A nanobody against a GBBH-like N-terminal domain: what each mutation taught

The target was the gamma-butyrobetaine hydroxylase-like N-terminal domain-containing protein, and the sequence used may be a single domain of it. The binder was a nanobody, a one-domain antibody fragment that meets its target mainly through three loops, CDR1, CDR2 and CDR3. Residues are numbered sequentially along each chain shown.

Target sequence: MTTSTPNVTDLKLKRKSRILEISFDNGEQYQLTCEMLRVYSPSAEVHGHGNPKLVTHKKNVNITRIEPVGNYAVKIVFDDGHDTGLFSWQVLYDLATHQVELWEKYLARLRAEKASREPLIAMNIKYN

Starting nanobody: EVQLVESGGGLVQAGGSLRLSCVASGITSPGFLMAWYRQPPGNERDWVATINGRSTTYADSVKGRFTVSRDNAKNTLYLQMNSLEPEDTATYYCWDLKENIWGQGTLVTVSS

Computed backbone of the complex, before any changes:
């Protein structure tokens, strides 16, 4: 197997459905949910200090901004304030081609840790 | 409401072919990630094939024999199964990642 990571040629954010559509120069095209991208974001926050953190409560997360980084990656900014993930073409391709497997592992880890994808409910305290 | 309904299963001789259909209702934005799974009698549900955008991936056991496709105008996912073997006997399910929903399944029996 003598393949290199294909380069991204097009990114299309579908905000209403929370989908990032990614086209590669090998002719392949994939859709990734914003939640998938957030949960598997390649940042120190997600990976911790060598122990991957379980990202929770991101079912409805959306992307607010995508910023090019050189010609090999993008920074993806999410509406929960997470902006430290640098998604190289290799990271994007690995997520896209293994999305089903990775998603099943995430759901299994949520069950094992009794955690939730549901958004956190904000509590407002008012004083009279 | 999003619903998935599989059809096209049945009894077929080894070496034969079948085409399964999965009709999705309530989905207005085709192009999501969808997959076929199968559950052999007495076993766990196994991944078979995925369609994501215009790209497809397959389990090693079905590569070259099965083809997943979809018709977005009909909101229908297809699984073309060729060169069927007795070990392909299973209930086949379609699955939509975005909605995290499953169909009720369609039984495929491959006799030797």
């Amino acid at each position: 197997m003598t393949t290199s990571t294909p380069n991204v040629t097009d990114l299309k954010l579908k905000r209403k459905s929370r989908i990032l559509e990614i086209s590669f120069d090998n002719g392949e095209q994939y859709q990734l949910t914003c939640e998938m991208l957030r949960v598997y974001s390649p940042s120190a926050e997600v990976h911790g200090h060598g122990n991957p953190k379980l990202v929770t409560h991101k079912k409805n997360v959306n992307i607010t901004r995508i910023e090019p980084v050189g010609n090999y990656a993008v920074k993806i900014v999410f509406d929960d304030g997470h902006d430290t993930g640098l998604f190289s073409w290799q990271v994007l391709y690995d997520l896209a081609t293994h999305q089903v497997e990775l998603w099943e592992k995430y759901l299994a880890r949520l069950r094992a840790e009794k955690a939730s994808r549901e958004p956190l409910i904000a509590m407002n305290i008012k004083y009279n | 409401e999003v619903q998935l309904v599989e059809s096209g299963g049945g009894l077929v001789q080894a070496g034969g072919s079948l085409r399964l259909s999965c009709v999705a209702s309530g989905i207005t934005s085709p192009g999501f990630l969808m997959a076929w799974y199968r559950q052999p009698p007495g076993n766990e549900r196994d991944w078979v094939a995925t369609i994501n955008g215009r790209s497809t991936t397959y389990a090693d056991s079905v590569k070259g024999r099965f083809t997943v496709s979809r018709d977005n105008a009909k909101n229908t996912l297809y699984l073309q199964m060729n060169s069927l073997e007795p070990e392909d006997t299973a209930t086949y399910y379609c699955w939509d990642l975005k909605e995290n929903i499953w169909g009720q399944g369609t039984l495929v029996t491959v006799s030797s």

All the structures and binding outcomes here were computed, not measured, and any of them may be mistaken.

The site on the target had two faces. One was made of strands, including Ile19 and the stretch Gln29, Tyr30 and Gln31, with Ser17 in a loop nearby. The other was a helix carrying Gln99, Val100, Trp103 and Glu104. In the starting model, CDR2 lay along the strands, with Asn52, Arg54 and Ser55 hydrogen bonding there. CDR1 placed Phe32 on Ile19 and Leu33 on the helix. CDR3 set Trp95 and Leu97 against the helix and Lys98 beside Ser17. Each variant below was compared with the best design so far, called the reference, which at first was the starting nanobody.

1. The first mutation was Asn52 to Asp, in CDR2. Predicted binding was reduced. In the reference, the Asn52 side chain hydrogen bonded to the backbone of the target's Gln31 and packed against Tyr30 and Gln31. The variant could not be placed reliably, so its new contacts are unknown. Asp is nearly the same size as Asn but negatively charged, so the charge probably did not suit this spot. The reference stayed as it was.

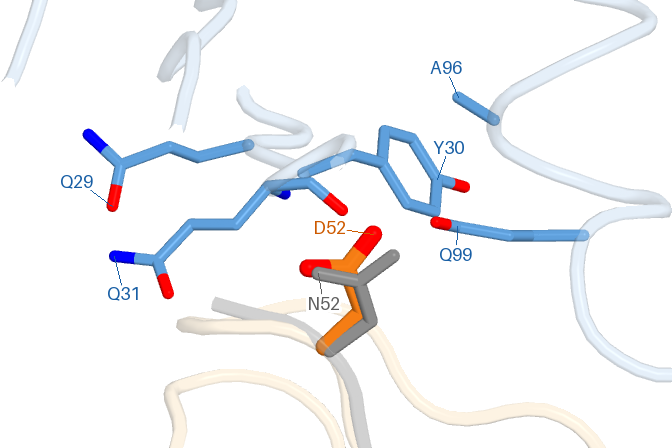
Asn52 to Asp, with the old side chain in gray, the new one in orange and target residues in blue, including Tyr30, Gln31 and Gln99; the variant is laid onto the earlier pose. These views use one predicted model apiece and draw its polar contacts as dashes; only those that persist from model to model count as bonds in the text.

2. Next came Leu33 to Tyr, in CDR1. This variant was predicted to bind worse. Leu33 had rested on Gln99 and Val100 of the target helix, a largely greasy contact. No dependable placement emerged for the variant. Tyr is bulkier than Leu and carries a polar hydroxyl, and either feature may have fitted poorly against Val100. The starting nanobody remained the reference.

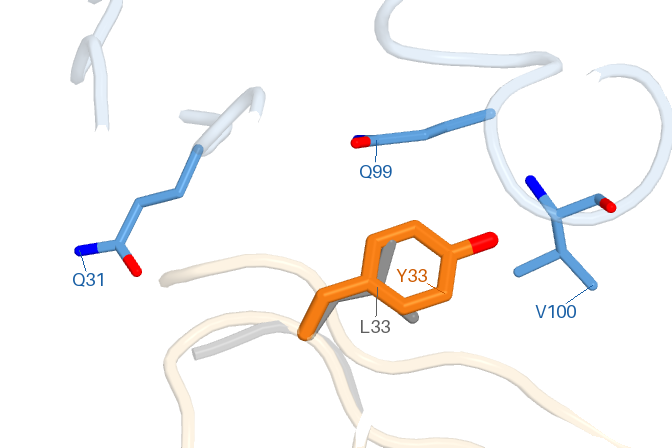
Leu33 to Tyr beside target residues Gln31, Gln99 and Val100, with the variant laid onto the earlier pose.

3. The mutation was Glu99 to Ser, in CDR3. Predicted binding was greatly improved, and the variant became the new reference. Neither Glu99 nor Ser99 held a lasting contact with the target. Elsewhere, Phe32 gained packing on the target's Leu32 and Gln99, while Tyr37 lost its packing on Glu104, Thr50 on Val100 and Trp95 on Trp103. With gains and losses so mixed, the contacts do not explain the size of the improvement. The mutation removed a negative charge, but whether that was the cause cannot be told.

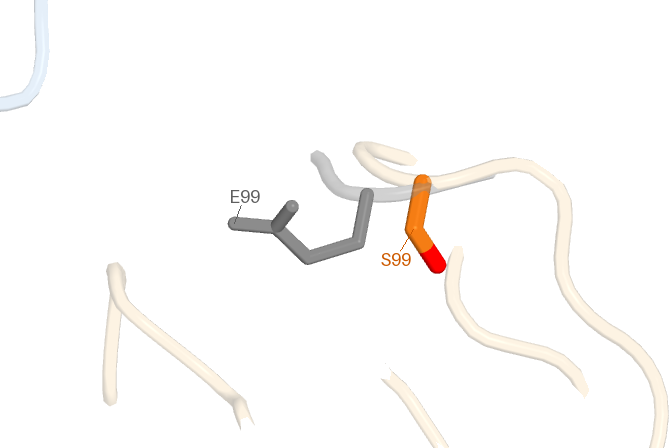
Glu99 to Ser in CDR3, with no target residue close enough to be drawn.

4. On the Ser99 reference, Asn52 was changed to Phe. The variant was predicted to bind far worse. Asn52 still offered its hydrogen bond to the Gln31 backbone and its packing on Tyr30 and Gln31. The model of the variant was too uncertain to show what replaced them. Phe is large, and its side chain cannot hydrogen bond as Asn's does, which likely cost the strand contact. The reference was kept.

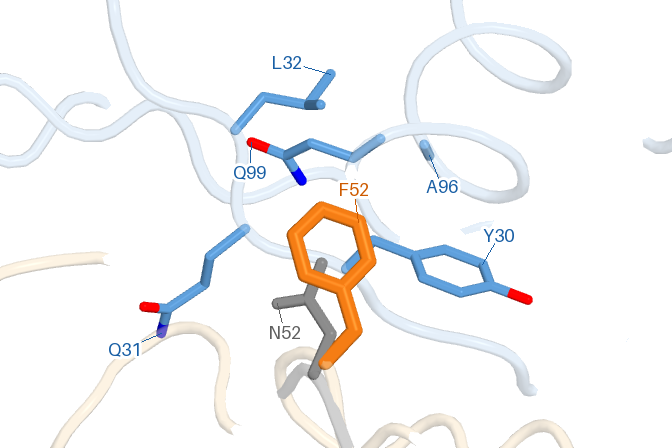
Asn52 to Phe near target residues Tyr30, Gln31, Leu32, Ala96 and Gln99, with the variant laid onto the earlier pose.

5. Lys98 to Arg, in CDR3, was the next mutation. Predicted binding was improved, and Arg98 joined Ser99 in the reference. Both side chains hydrogen bonded to the backbone of the target's Ser17, but Arg98 also packed against Ile19 and Thr33. Elsewhere, Ser29 came to rest on Ile19, and Ser55 gained a backbone-to-backbone hydrogen bond with Gln29. The larger Arg side chain probably helped by covering more of the strand surface, even though it sat near the like-charged Arg18.

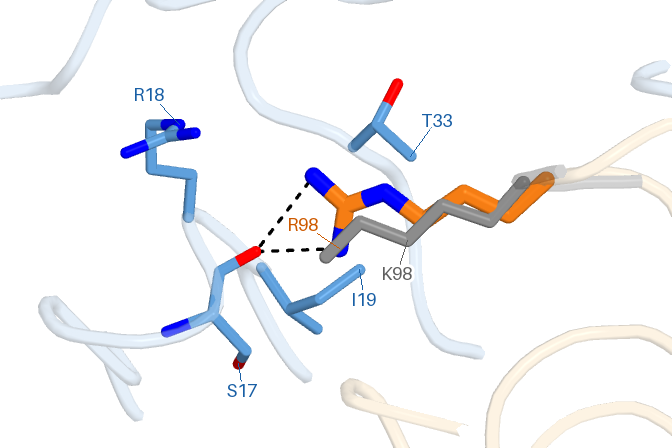
Lys98 to Arg beside target residues Ser17, Arg18, Ile19 and Thr33.

6. Asn52 was then changed to Gln. Predicted binding was greatly reduced. Gln keeps the same polar group as Asn on a longer side chain. The old contacts were again the Gln31 backbone hydrogen bond and the packing on Tyr30 and Gln31, and the variant's own position was not settled. Since polarity was preserved, the extra length is the likelier problem. The reference did not change.

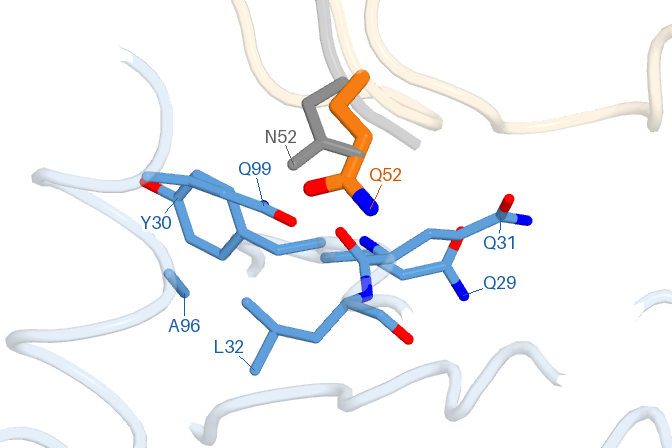
Asn52 to Gln near target residues including Gln29, Tyr30, Gln31 and Gln99, with the variant laid onto the earlier pose.

7. In CDR3, Leu97 was changed to Ile. The variant was predicted to bind far worse. Leu97 had packed on Gln99 and Trp103 of the helix. Ile97 packed on Val100 and Trp103, and its backbone hydrogen bonded to Trp103. Tyr37 also regained contact with Glu104, and packed on Val100. Against this, Ser29 and Phe32 left Ile19, and Phe32 lost its backbone hydrogen bond to Gln31. Leu and Ile match in size and greasiness, so the cost may lie in those lost CDR1 contacts. The reference stood.

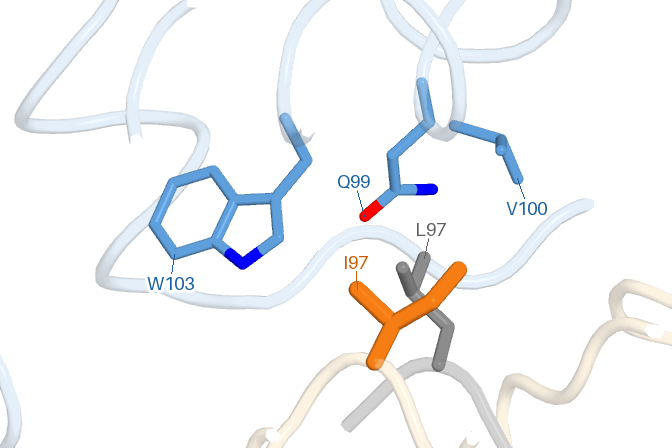
Leu97 to Ile against target residues Gln99, Val100 and Trp103.

8. The mutation was Arg54 to Gly, in CDR2. Predicted binding fell greatly. Arg54 had hydrogen bonded through its side chain to the backbone of Gly27, paired backbone to backbone with Gln29, and packed on Gln29. Gly54 only brushed Gln29. Ser55 also lost its backbone pairing with Gln29, and Ser29 its contact with Ile19. Gly has no side chain to reach Gly27, which probably explains part of the loss. Arg54 was retained.

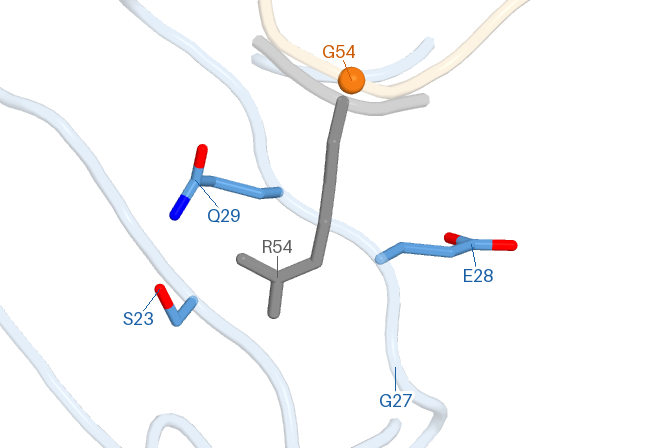
Arg54 to Gly near target residues Ser23, Gly27, Glu28 and Gln29.

9. Ser55, also in CDR2, was changed to Ile. This variant was predicted to bind much worse. Ser55 had bonded to the Gln29 backbone through both its side chain and its own backbone, and it packed on Tyr30. The variant's placement was too doubtful to read. Ile is bulkier, and its side chain cannot hydrogen bond, so the side-chain link to Gln29 was presumably lost. The reference was unchanged.

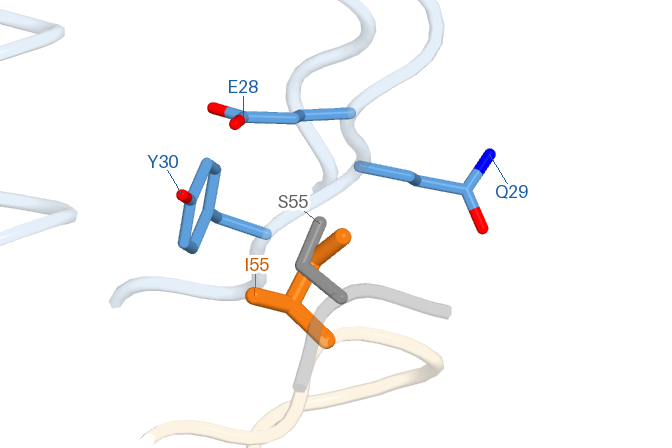
Ser55 to Ile beside target residues Glu28, Gln29 and Tyr30.

10. Pro30 to Arg, in CDR1, followed. Predicted binding was greatly reduced. Pro30 had made only light contact with Lys14 and Gln31, and Arg30 kept only a light touch on Gln31. The larger changes were elsewhere: Ser29 left Ile19, and both Arg54 and Ser55 lost their backbone hydrogen bonds with Gln29. The mutation may therefore have acted by disturbing neighboring loops. Pro30 stayed in the reference.

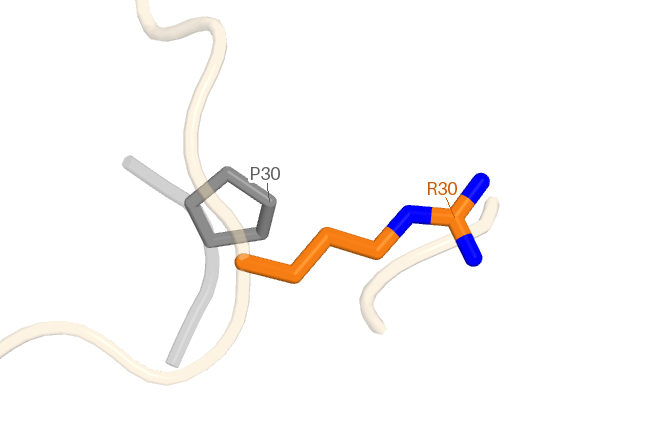
Pro30 to Arg in CDR1, with no target residue close enough to be drawn.

11. Arg54 was next changed to Gln. The variant was predicted to bind far worse. Gln54 still packed on Gln29, but the hydrogen bonds to Gly27 and Gln29 were gone. Leu97 gained contact with Val100, and Tyr37 a hydrogen bond to Glu104, without rescuing the prediction. Gln is polar but shorter than Arg and uncharged, so it probably could not replace Arg's reach to Gly27. The reference remained.

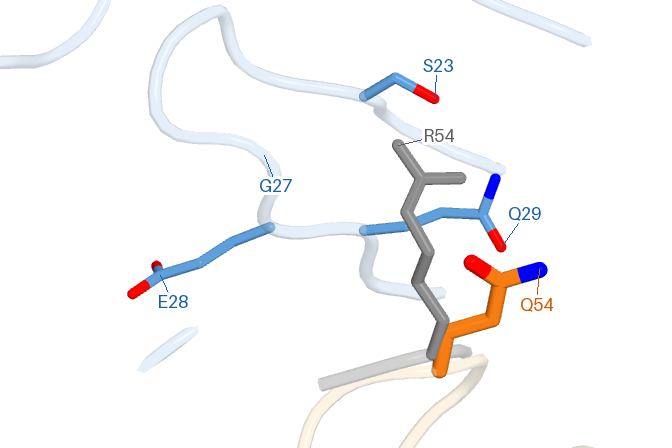
Arg54 to Gln near target residues Ser23, Gly27, Glu28 and Gln29.

12. The same position was then changed from Arg54 to Thr. Predicted binding was again greatly reduced. Thr54 grazed Gln29 and made neither of the earlier hydrogen bonds. Asn52 stopped packing on Gln31, and Ser55 lost its backbone pairing with Gln29. Thr is much smaller than Arg, which likely left the Gly27 contact out of reach. The reference held.

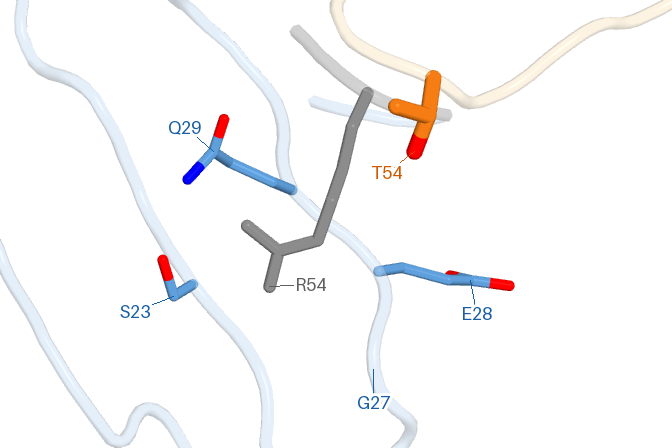
Arg54 to Thr near target residues Ser23, Gly27, Glu28 and Gln29.

13. Gly53 to His, in CDR2, was the next mutation. The variant was predicted to bind far worse. Gly53 had lightly touched Gln29 and Gln31, whereas His53 packed against Glu28 and the whole binder settled in a different pose. A sizeable side chain where there had been none may have forced that shift. Gly53 was kept.

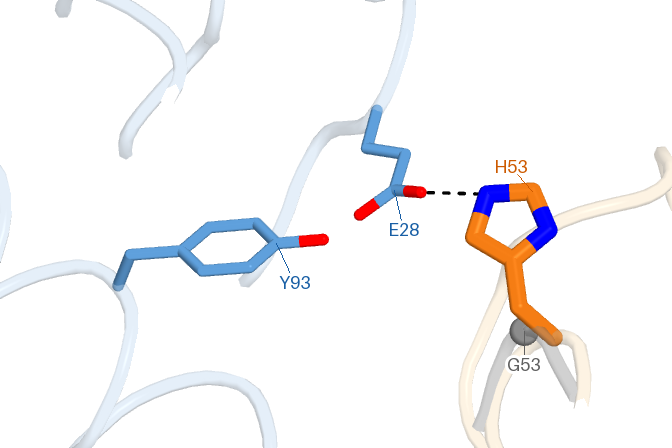
Gly53 to His near target residues Glu28 and Tyr93, with the old binder laid onto the new pose.

14. Pro30 was changed again, this time to Gln. Predicted binding dropped greatly. Gln30 held no lasting contact with the target. Ser29 lost Ile19, and Phe32 lost both its packing on Gln99 and its backbone hydrogen bond to Gln31. Gln is uncharged, so the poor result with Arg30 cannot be put down to charge alone. Disturbance of CDR1 is a possible common cause. The reference was unchanged.

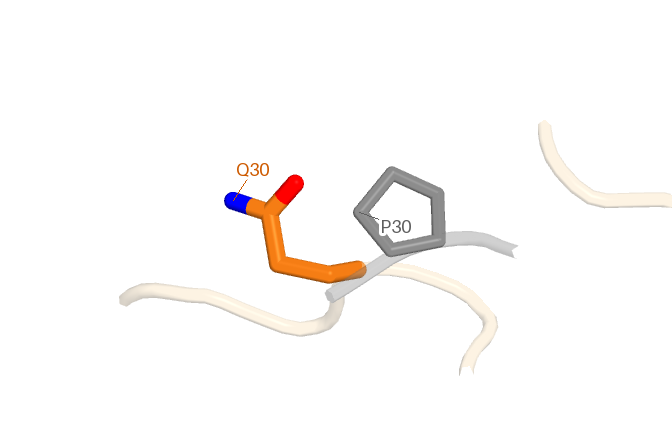
Pro30 to Gln in CDR1, with no target residue close enough to be drawn.

15. Gly31 to Glu, also in CDR1, came next. The variant was predicted to bind much worse. Gly31 had made slight contact with Gln31 of the target. Glu31 instead sat near the target's Glu21, another negative charge. Ser29 left Ile19, Phe32 left Gln99, and Ser55 lost its backbone bond with Gln29. The added bulk, perhaps with charge repulsion, may have upset the loop. Gly31 stayed.

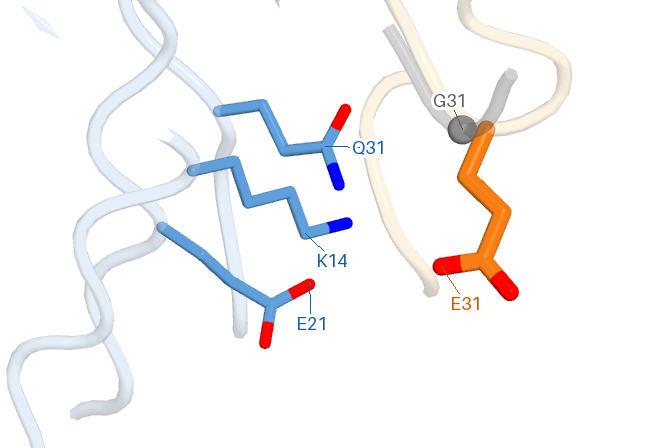
Gly31 to Glu near target residues Lys14, Glu21 and Gln31.

16. Asn52 was changed to Met. Predicted binding was greatly reduced. The Gln31 backbone hydrogen bond and the packing on Tyr30 and Gln31 were once more at stake, and the variant had no trustworthy placement. Met is greasy and longer than Asn, and it probably could not supply the lost polar contact. The reference remained.

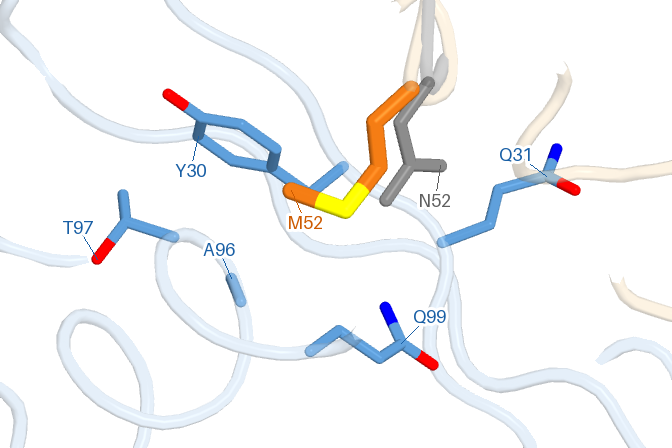
Asn52 to Met near target residues Tyr30, Gln31, Ala96, Thr97 and Gln99, with the variant laid onto the earlier pose.

17. Gly31 was then changed to Leu. This variant, too, was predicted to bind far worse. Leu31 found no lasting partner on the target. Ser29 lost Ile19, while Phe32 lost its packing on Leu32 and its backbone hydrogen bond to Gln31. Leu is uncharged, so repulsion cannot be the general reason at this position, and added size is the likelier one. The reference stood.

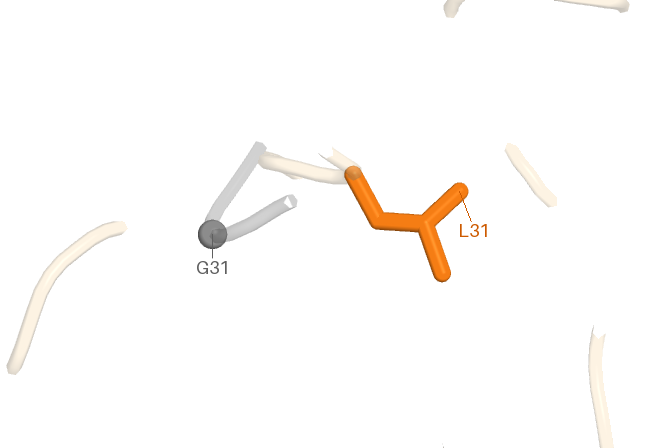
Gly31 to Leu in CDR1, with the old binder laid onto the new pose and no target residue close enough to be drawn.

18. The last mutation was Arg54 to Ser. Predicted binding was greatly reduced. Arg54 had supplied the Gly27 and Gln29 hydrogen bonds and the packing on Gln29, and the variant could not be positioned with confidence. Ser is polar but small, so it probably could not span the distance to Gly27. The reference was final.

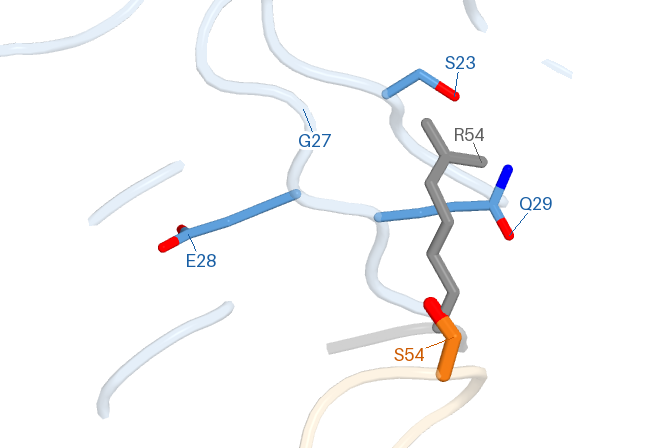
Arg54 to Ser near target residues Ser23, Gly27, Glu28 and Gln29.

The overall best design was therefore the starting nanobody with two mutations, Glu99 to Ser and Lys98 to Arg. It was predicted to bind far better than the start, and its interface was modelled with confidence.

Final nanobody: EVQLVESGGGLVQAGGSLRLSCVASGITSPGFLMAWYRQPPGNERDWVATINGRSTTYADSVKGRFTVSRDNAKNTLYLQMNSLEPEDTATYYCWDLRSNIWGQGTLVTVSS

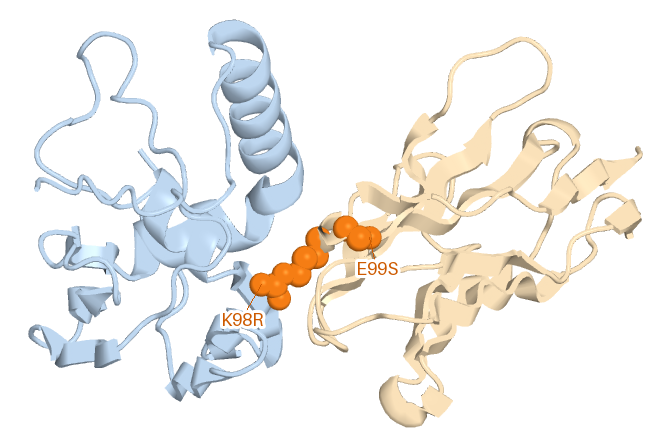
The whole final complex, with the target in pale blue, the binder in pale orange and the side chains that differ from the start as orange spheres.

What this target wanted from a binder, according to the predictions, was a close match to its strands and a greasy contact on its helix. In CDR2, they favored a short, neutral, polar side chain at position 52, where Asn met the Gln31 backbone; charged, longer and greasy replacements all did worse. They favored a long, positively charged Arg at position 54, reaching the Gly27 backbone, and none of Gly, Gln, Thr or Ser replaced it. Small Ser55 suited the Gln29 backbone better than Ile, the only alternative tried.

In CDR1, the predictions favored keeping Pro30 and Gly31, although neither touched the target much, and keeping Leu33 on the helix rather than Tyr. Phe32 made many contacts in the final model but was never varied, so its importance is inferred only. In CDR3, they favored Leu at 97, Arg at 98 for its added strand contact, and Ser rather than Glu at 99, for reasons the contacts leave open.

The predictions advised against bulk at Gly31 and Gly53, and against counting contacts one by one. Several weaker variants gained a Tyr37 hydrogen bond to Glu104 while losing the Ser29 contact with Ile19, so a new bond at the helix did not make up for a disturbed fit along the strands.